The target is the copper chaperone CopZ from a Clostridiaceae bacterium.

Target sequence: MSGQNIAFNVEGMSCEHCVNAIKAALTKLNGVYDVIVDLNSKRVAVEYDEERVSADILRETIEDAGYKVR

Starting minibinder: SMSEEELEEIIEFVAENLDNENAAGALEIAAAVMSGKDIKDKDKLKFAKADLFAIHSKLEEKAEEKGLDEEKTRRVLNRIEEAIEKIEEQLRR

This is the structural model for those sequences.
Amino acid sequence: MSGQNIAFNVEGMSCEHCVNAIKAALTKLNGVYDVIVDLNSKRVAVEYDEERVSADILRETIEDAGYKVR
Amino acid sequence: SMSEEELEEIIEFVAENLDNENAAGALEIAAAVMSGKDIKDKDKLKFAKADLFAIHSKLEEKAEEKGLDEEKTRRVLNRIEEAIEKIEEQLRR
């Protein structure tokens, strides 16, 4: 398996501004390879290098952007 | 490939041992790709892959802690790994 994958349930995503803000915040992190967001299901999936960034940091990044991760 | 009976068995096993609302949907996609079905929606494949990673990781964790049925757990983990590889193959197209 190549790298790690995680999906978050994210409350407060209601528009494309929210989607773009989350994608931008996550893609700035070293080690994040891919970010997809589904506004309908309120989910964010991240493919990443676990040696460069942790799942905890991914979660914190979303929360610092102003959204609650369940 | 994965039969409908094997899929239902795996879904039930995962539901008994994990609380993951996305598990059944991800396992349905897993069964489809392992049966050779081509999933055109790449975002659906990427979310399924992420959910399968979570199921795999959690089952490994629980196997260390709870003493789950070792043979059944190993079989389920192997099928999830096979599904992830099939999904990655489709994403490379």
């Amino acid at each position: 398996m190549s790298g790690q994958n995680i999906a978050f349930n994210v409350e407060g995503m209601s528009c494309e501004h929210c989607v773009n803000a989350i994608k931008a915040a996550l893609t700035k992190l070293n080690g994040v390879y891919d970010v997809i967001v589904d506004l309908n299901s309120k989910r964010v999936a991240v493919e990443y290098d676990e040696e460069r960034v942790s799942a905890d940091i991914l979660r914190e990044t979303i929360e610092d952007a102003g959204y609650k991760v369940r | 490939s994965m039969s409908e009976e094997e899929l239902e068995e795996i879904i039930e096993f995962v539901a008994e041992n994990l609380d993951n609302e996305n598990a059944a949907g991800a396992l349905e996609i897993a069964a489809a790709v392992m049966s050779g079905k081509d999933i055109k929606d790449k975002d659906k494949l990427k979310f399924a892959k992420a959910d399968l990673f979570a199921i795999h990781s959690k089952l490994e964790e629980k196997a260390e802690e709870k003493g789950l049925d070792e043979e059944k757990t190993r079989r389920v983990l192997n099928r999830i790994e096979e599904a992830i590889e099939k999904i990655e193959e489709q994403l490379r197209r």

Every structure and outcome here reflects a computer prediction of the interface, and none comes from a lab measurement.

The first step is F53N, on the binder's third helix, where F53 rests against the target's Q4 and N5. Predicted affinity decreases. Asparagine only grazes N5, probably because it lacks the broad ring that covers this stretch of target strand.

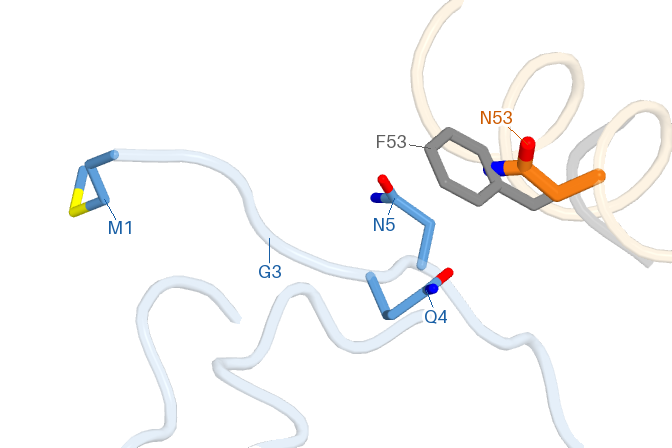
F53N near target M1, G3, Q4 and N5, with the old side chain gray, the new one orange and target residues blue. Throughout, dashed lines are the polar contacts of just the one model drawn; the text follows the consensus of the predictions, so the two can differ.

Back on the starting design, F53R swaps the same ring for a long, charged side chain. Predicted affinity decreases sharply. Arginine hydrogen-bonds to the backbone of target G3, which appears to be poor compensation for the lost packing on Q4 and N5.

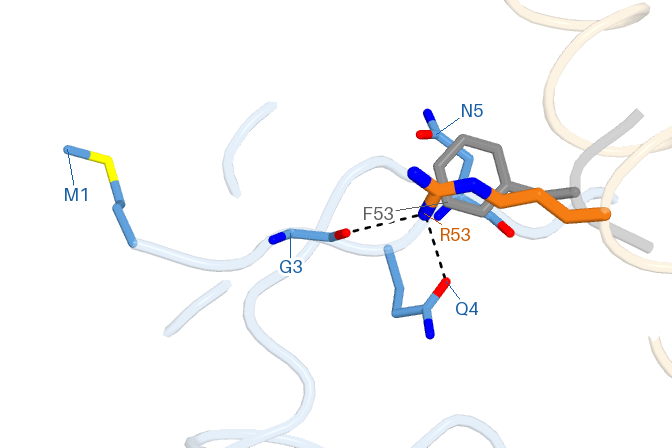
F53R beside target M1, G3, Q4 and N5.

K46E reverses the charge of a binder lysine that forms a salt bridge with target D34 and leans on I36. The result is a large decrease in predicted affinity. The variant cannot be placed reliably, and repulsion between the glutamate and D34 is a plausible cause.

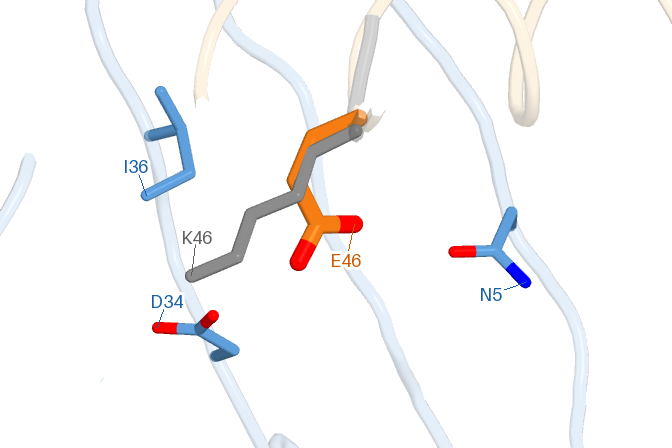
K46E with target N5, D34 and I36.

D51Y replaces the binder aspartate that pairs with target R43. Predicted affinity again decreases steeply, and no dependable binding arrangement emerges. Losing the salt bridge, adding a bulky ring, or both could be responsible.

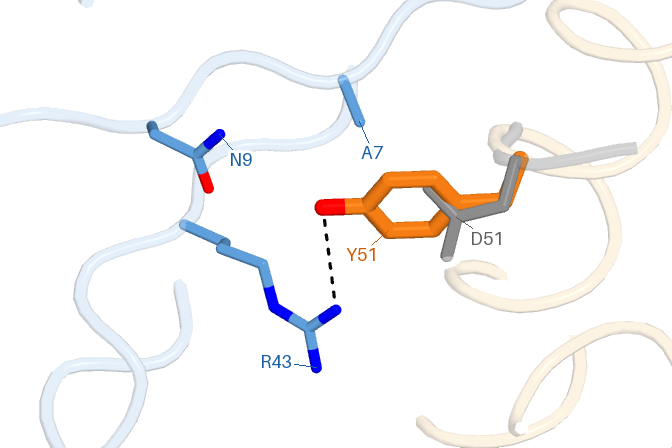
D51Y with target A7, N9 and R43.

A54G removes the methyl group from a third-helix alanine that has no consistent contact with the target. Predicted affinity increases, making this the best design so far. Glycine has no consistent partner either, so the contacts do not explain the gain.

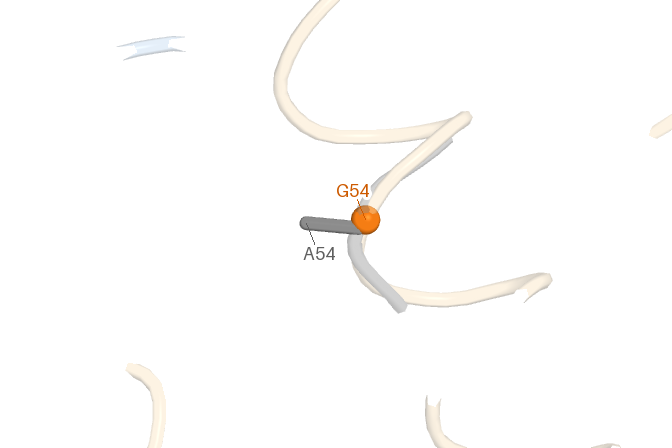
A54G, with no target residue near enough to draw.

With A54G carried forward, F53Y adds a hydroxyl to the ring lying against target Q4 and N5. Predicted affinity is about the same, and F53 stays. Tyrosine covers the same residues, suggesting that the ring does the work and the hydroxyl adds little.

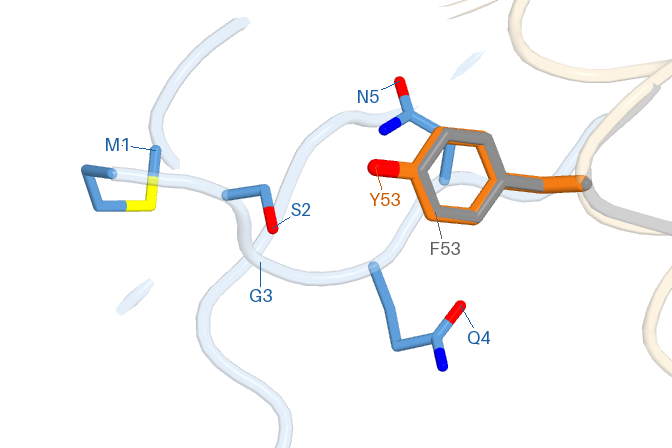
F53Y alongside target M1, S2, G3, Q4 and N5.

F53S puts a small polar side chain in place of that ring over Q4 and N5. Predicted affinity decreases greatly. Serine scarcely reaches target N5 and is probably too short to supply the same packing.

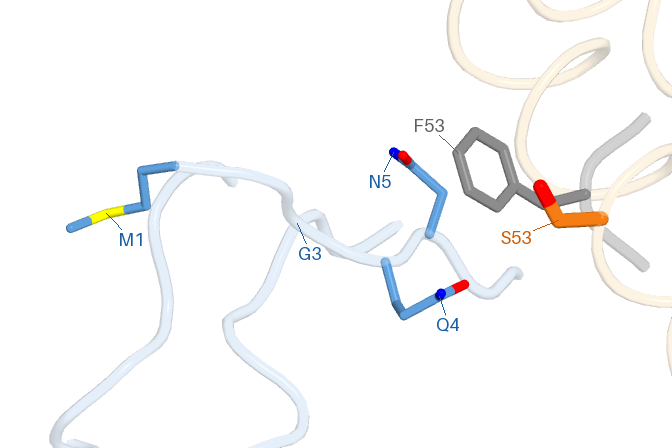
F53S near target M1, G3, Q4 and N5.

One turn along the helix, S57R lengthens a serine that has no lasting contact with the target. Predicted affinity increases, and the edit joins A54G in the best design so far. Arginine hydrogen-bonds to target Q4 and the backbone of N5, while binder I84 gains packing against target M1. The likely advantage is reach, since arginine can offer hydrogen bonds across a gap that serine cannot span.

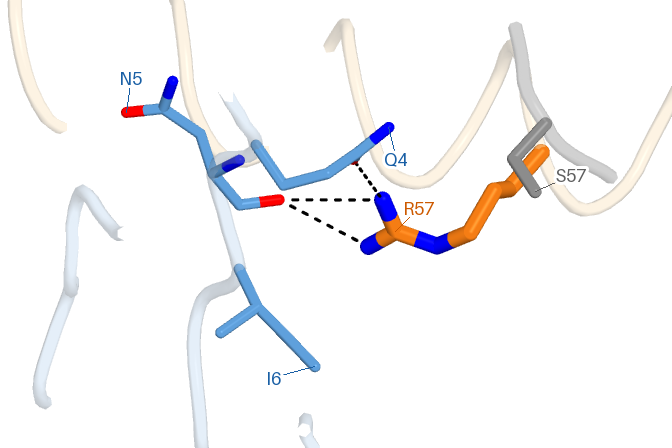
S57R with target Q4, N5 and I6.

On the binder's second helix, N22Y changes an asparagine that hydrogen-bonds to target R43 and lies against it. Predicted affinity holds roughly level, so the edit is left behind. Tyrosine packs against R43 and N9, and its hydrogen bond goes to N9 instead. Binder K49 also loses its packing on target N5, so gains and losses may cancel.

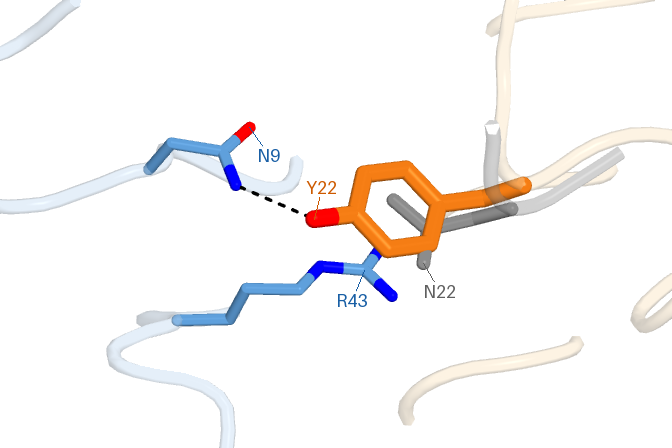
N22Y beside target N9 and R43.

A50L enlarges a binder alanine nestled against target I6 and A7. A large decrease in predicted affinity follows, with no trustworthy placement of the binder. The helix probably sits so close to the strand here that a methyl group fits and leucine does not.

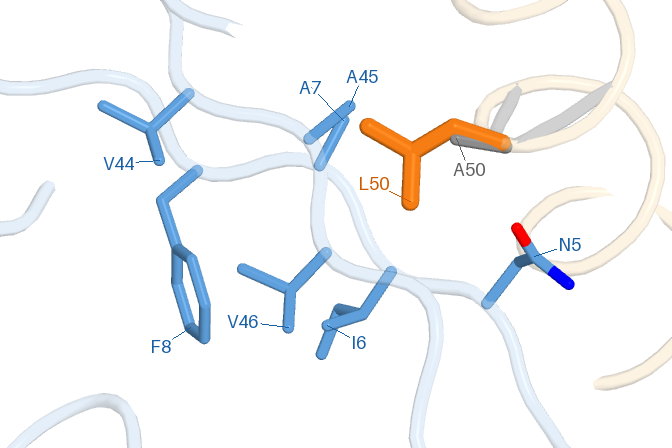
A50L overlaid on the earlier design's pose, with target N5 to F8 and V44 to V46.

R57L exchanges the arginine that hydrogen-bonds to target Q4 and the N5 backbone for a hydrophobic residue. Predicted affinity decreases. Leucine finds no stable partner and binder I84 loses target M1, although binder D43 gains packing on target I36. This supports the idea that position 57 needs both length and hydrogen-bond donors.

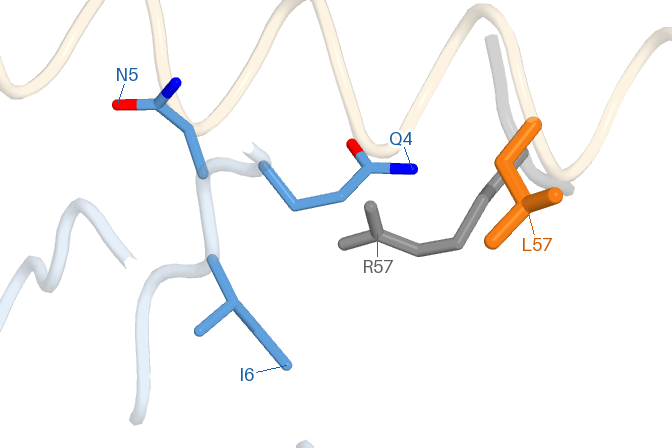
R57L with target Q4, N5 and I6.

On the fourth helix, E88D shortens a binder glutamate that only brushes target S2. Predicted affinity is essentially unchanged, and E88 remains. Aspartate makes no regular contact, so that light touch seems to count for little.

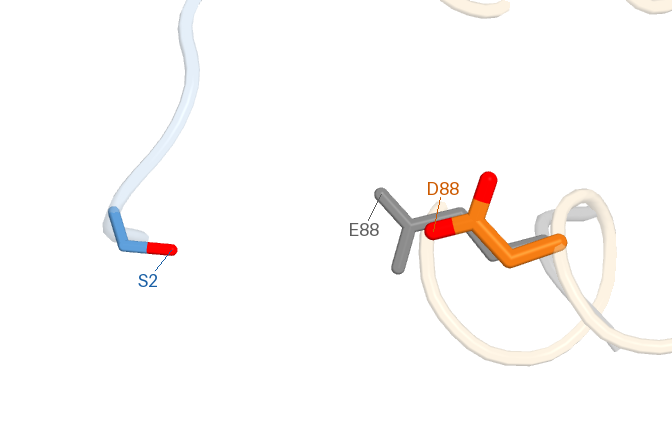
E88D near target S2.

D43T removes the charge from a binder residue in marginal contact with target I36. Predicted affinity stays about where it was, and the edit is not kept. Threonine meets I36 just as lightly, while binder F47 loses contact with target V37. Neither side chain at position 43 appears to contribute much.

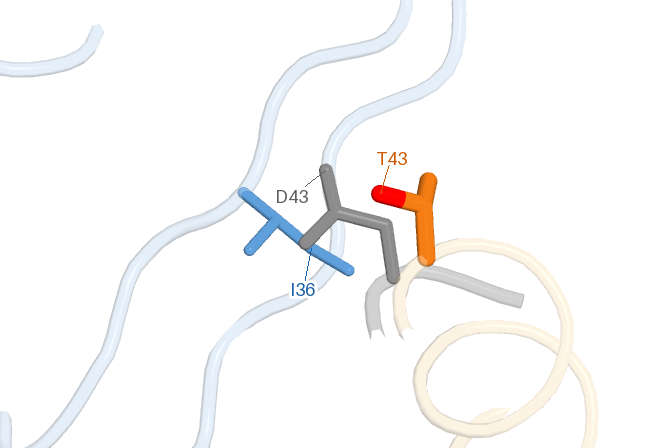
D43T beside target I36.

F47Y adds a hydroxyl to a binder ring that spreads across target I36, V37, D38, R43, V44 and A45. Predicted affinity decreases sharply. Tyrosine gains a hydrogen bond to the D38 backbone but loses V37 and V44. Accommodating the hydroxyl may shift the ring out of place, at a cost the new bond cannot repay.

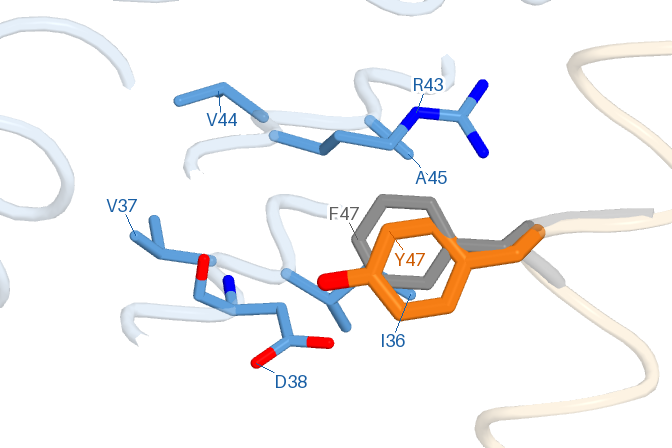
F47Y among target I36 to D38 and R43 to A45.

The next step revisits F53S, now with R57 present and the ring touching target M1 as well as Q4 and N5. Predicted affinity decreases, though less severely than before. Serine retains only N5, and binder I84 also loses M1. The hydrogen bonds from R57 may cushion the loss of the ring.

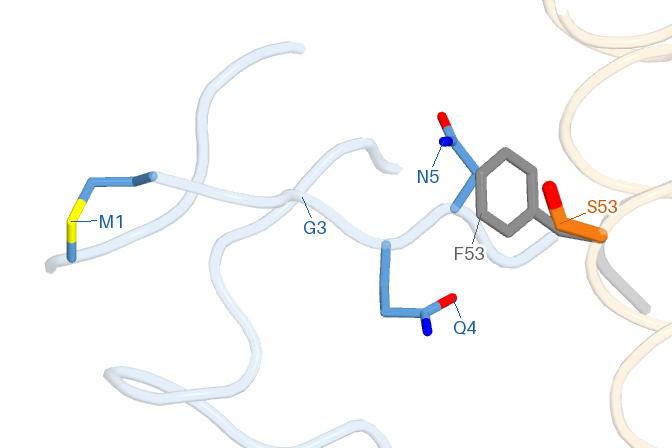
F53S in the design carrying R57, with target M1, G3, Q4 and N5.

H56Y replaces a binder histidine that rests on target M1. There is no clear change in predicted affinity, so H56 stays. Tyrosine makes no persistent contact, which suggests that this particular touch on M1 is dispensable.

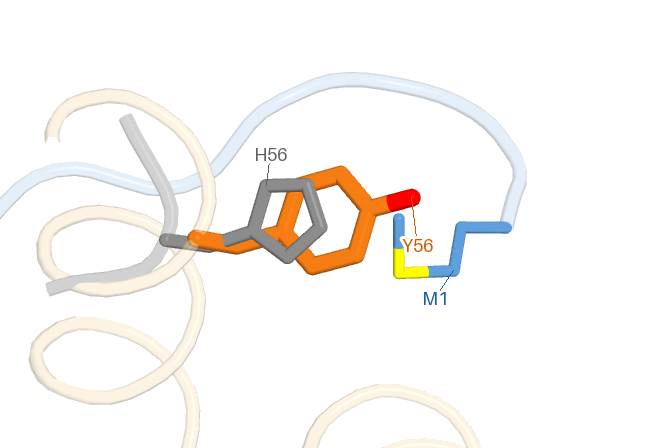
H56Y near target M1.

F53L puts a hydrophobic but nonaromatic side chain where the ring meets target M1, Q4 and N5. Predicted affinity decreases by a wide margin, and leucine keeps only N5. Elsewhere, binder K49 loses its salt bridge to target E47, R57 its bond to the N5 backbone, and F47 its contact with V37, while binder D43 and A50 gain packing on I36 and N5, respectively. Hydrophobicity alone seems insufficient here, and a flat ring may also help seat the neighboring side chains.

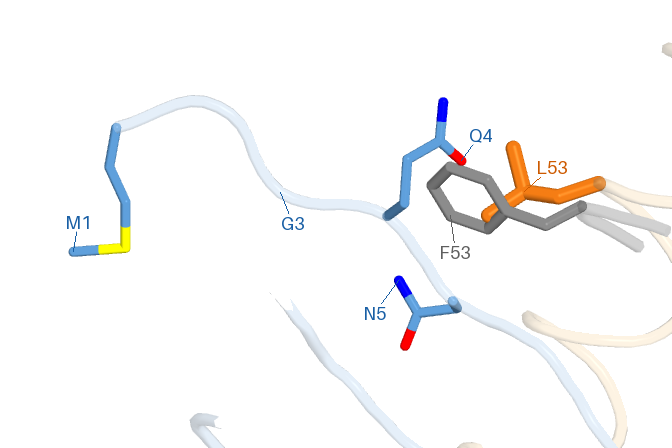
F53L with target M1, G3, Q4 and N5.

F47I trades the ring spanning target I36 to D38 and R43 to A45 for a smaller, branched side chain. Predicted affinity increases, giving a new best design so far. Isoleucine touches just I36, D38 and R43. Binder D43 gains packing on target I36, and target N5 gains contact with binder A50 while losing it with K49. A compact hydrophobic residue may let the helix settle more comfortably against the target.

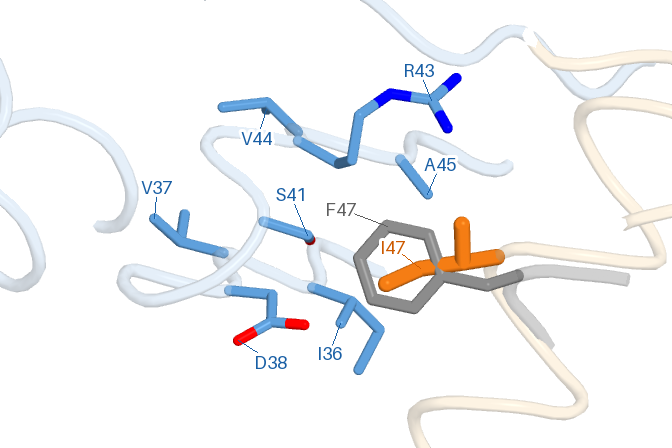
F47I among target I36 to D38, S41 and R43 to A45.

K49T shortens and neutralizes the binder lysine that forms a salt bridge with target E47. Predicted affinity decreases, so K49 is retained. Threonine only skims target N5, leaving the missing charge pair as the likeliest explanation.

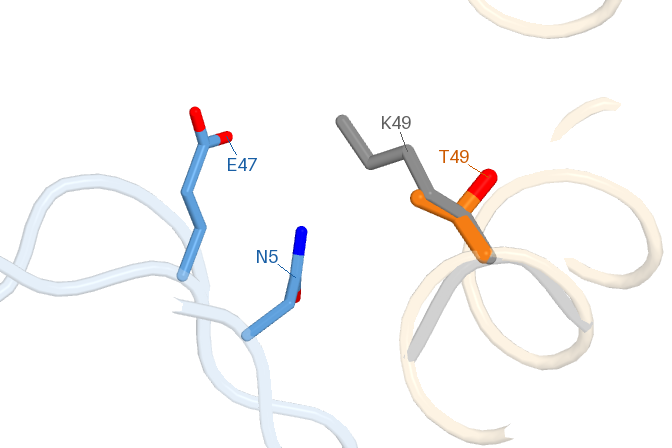
K49T with target N5 and E47.

The best design overall is A54G+S57R+F47I. It has a confidently modelled interface and a large increase in predicted affinity over the start.

Final sequence: SMSEEELEEIIEFVAENLDNENAAGALEIAAAVMSGKDIKDKDKLKIAKADLFGIHRKLEEKAEEKGLDEEKTRRVLNRIEEAIEKIEEQLRR

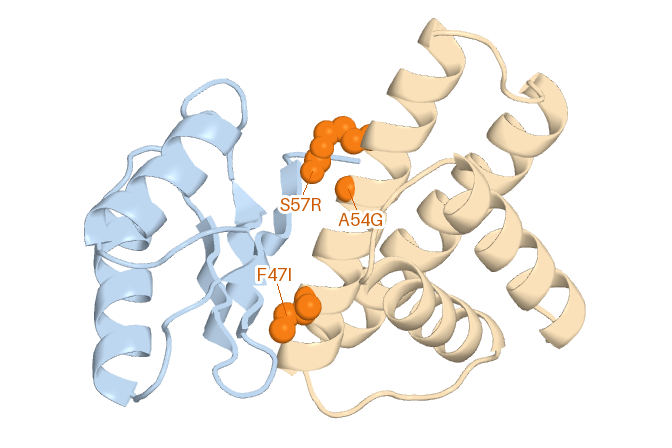
The final complex, with the target pale blue, the binder pale orange and side chains that differ from the start as orange spheres.

For this target, the predictions favor a binder helix laid against the CopZ strands, with closely fitted side chains at positions 47, 50 and 53. Position 47 does best with a compact hydrophobic isoleucine against target I36, D38 and R43. Position 50 suits a small alanine against N5, I6 and A7. Position 53 needs an aromatic ring, phenylalanine or tyrosine, over Q4 and N5.

Around that core, the predictions favor matched charges: binder K46 with target D34, K49 with E47, and D51 with R43. Arginine at binder position 57 adds hydrogen bonds to Q4 and the N5 backbone, and glycine is preferred to alanine at 54 for no evident reason. Binder positions 22, 43, 56 and 88 tolerate the edits tried.

The changes to avoid are removing the ring at 53, adding bulk at 50, placing tyrosine at 47 or leucine at 57, and giving up any of those salt bridges. A new hydrogen bond that comes at the expense of core packing, as in F53R and F47Y, is predicted to be a poor trade.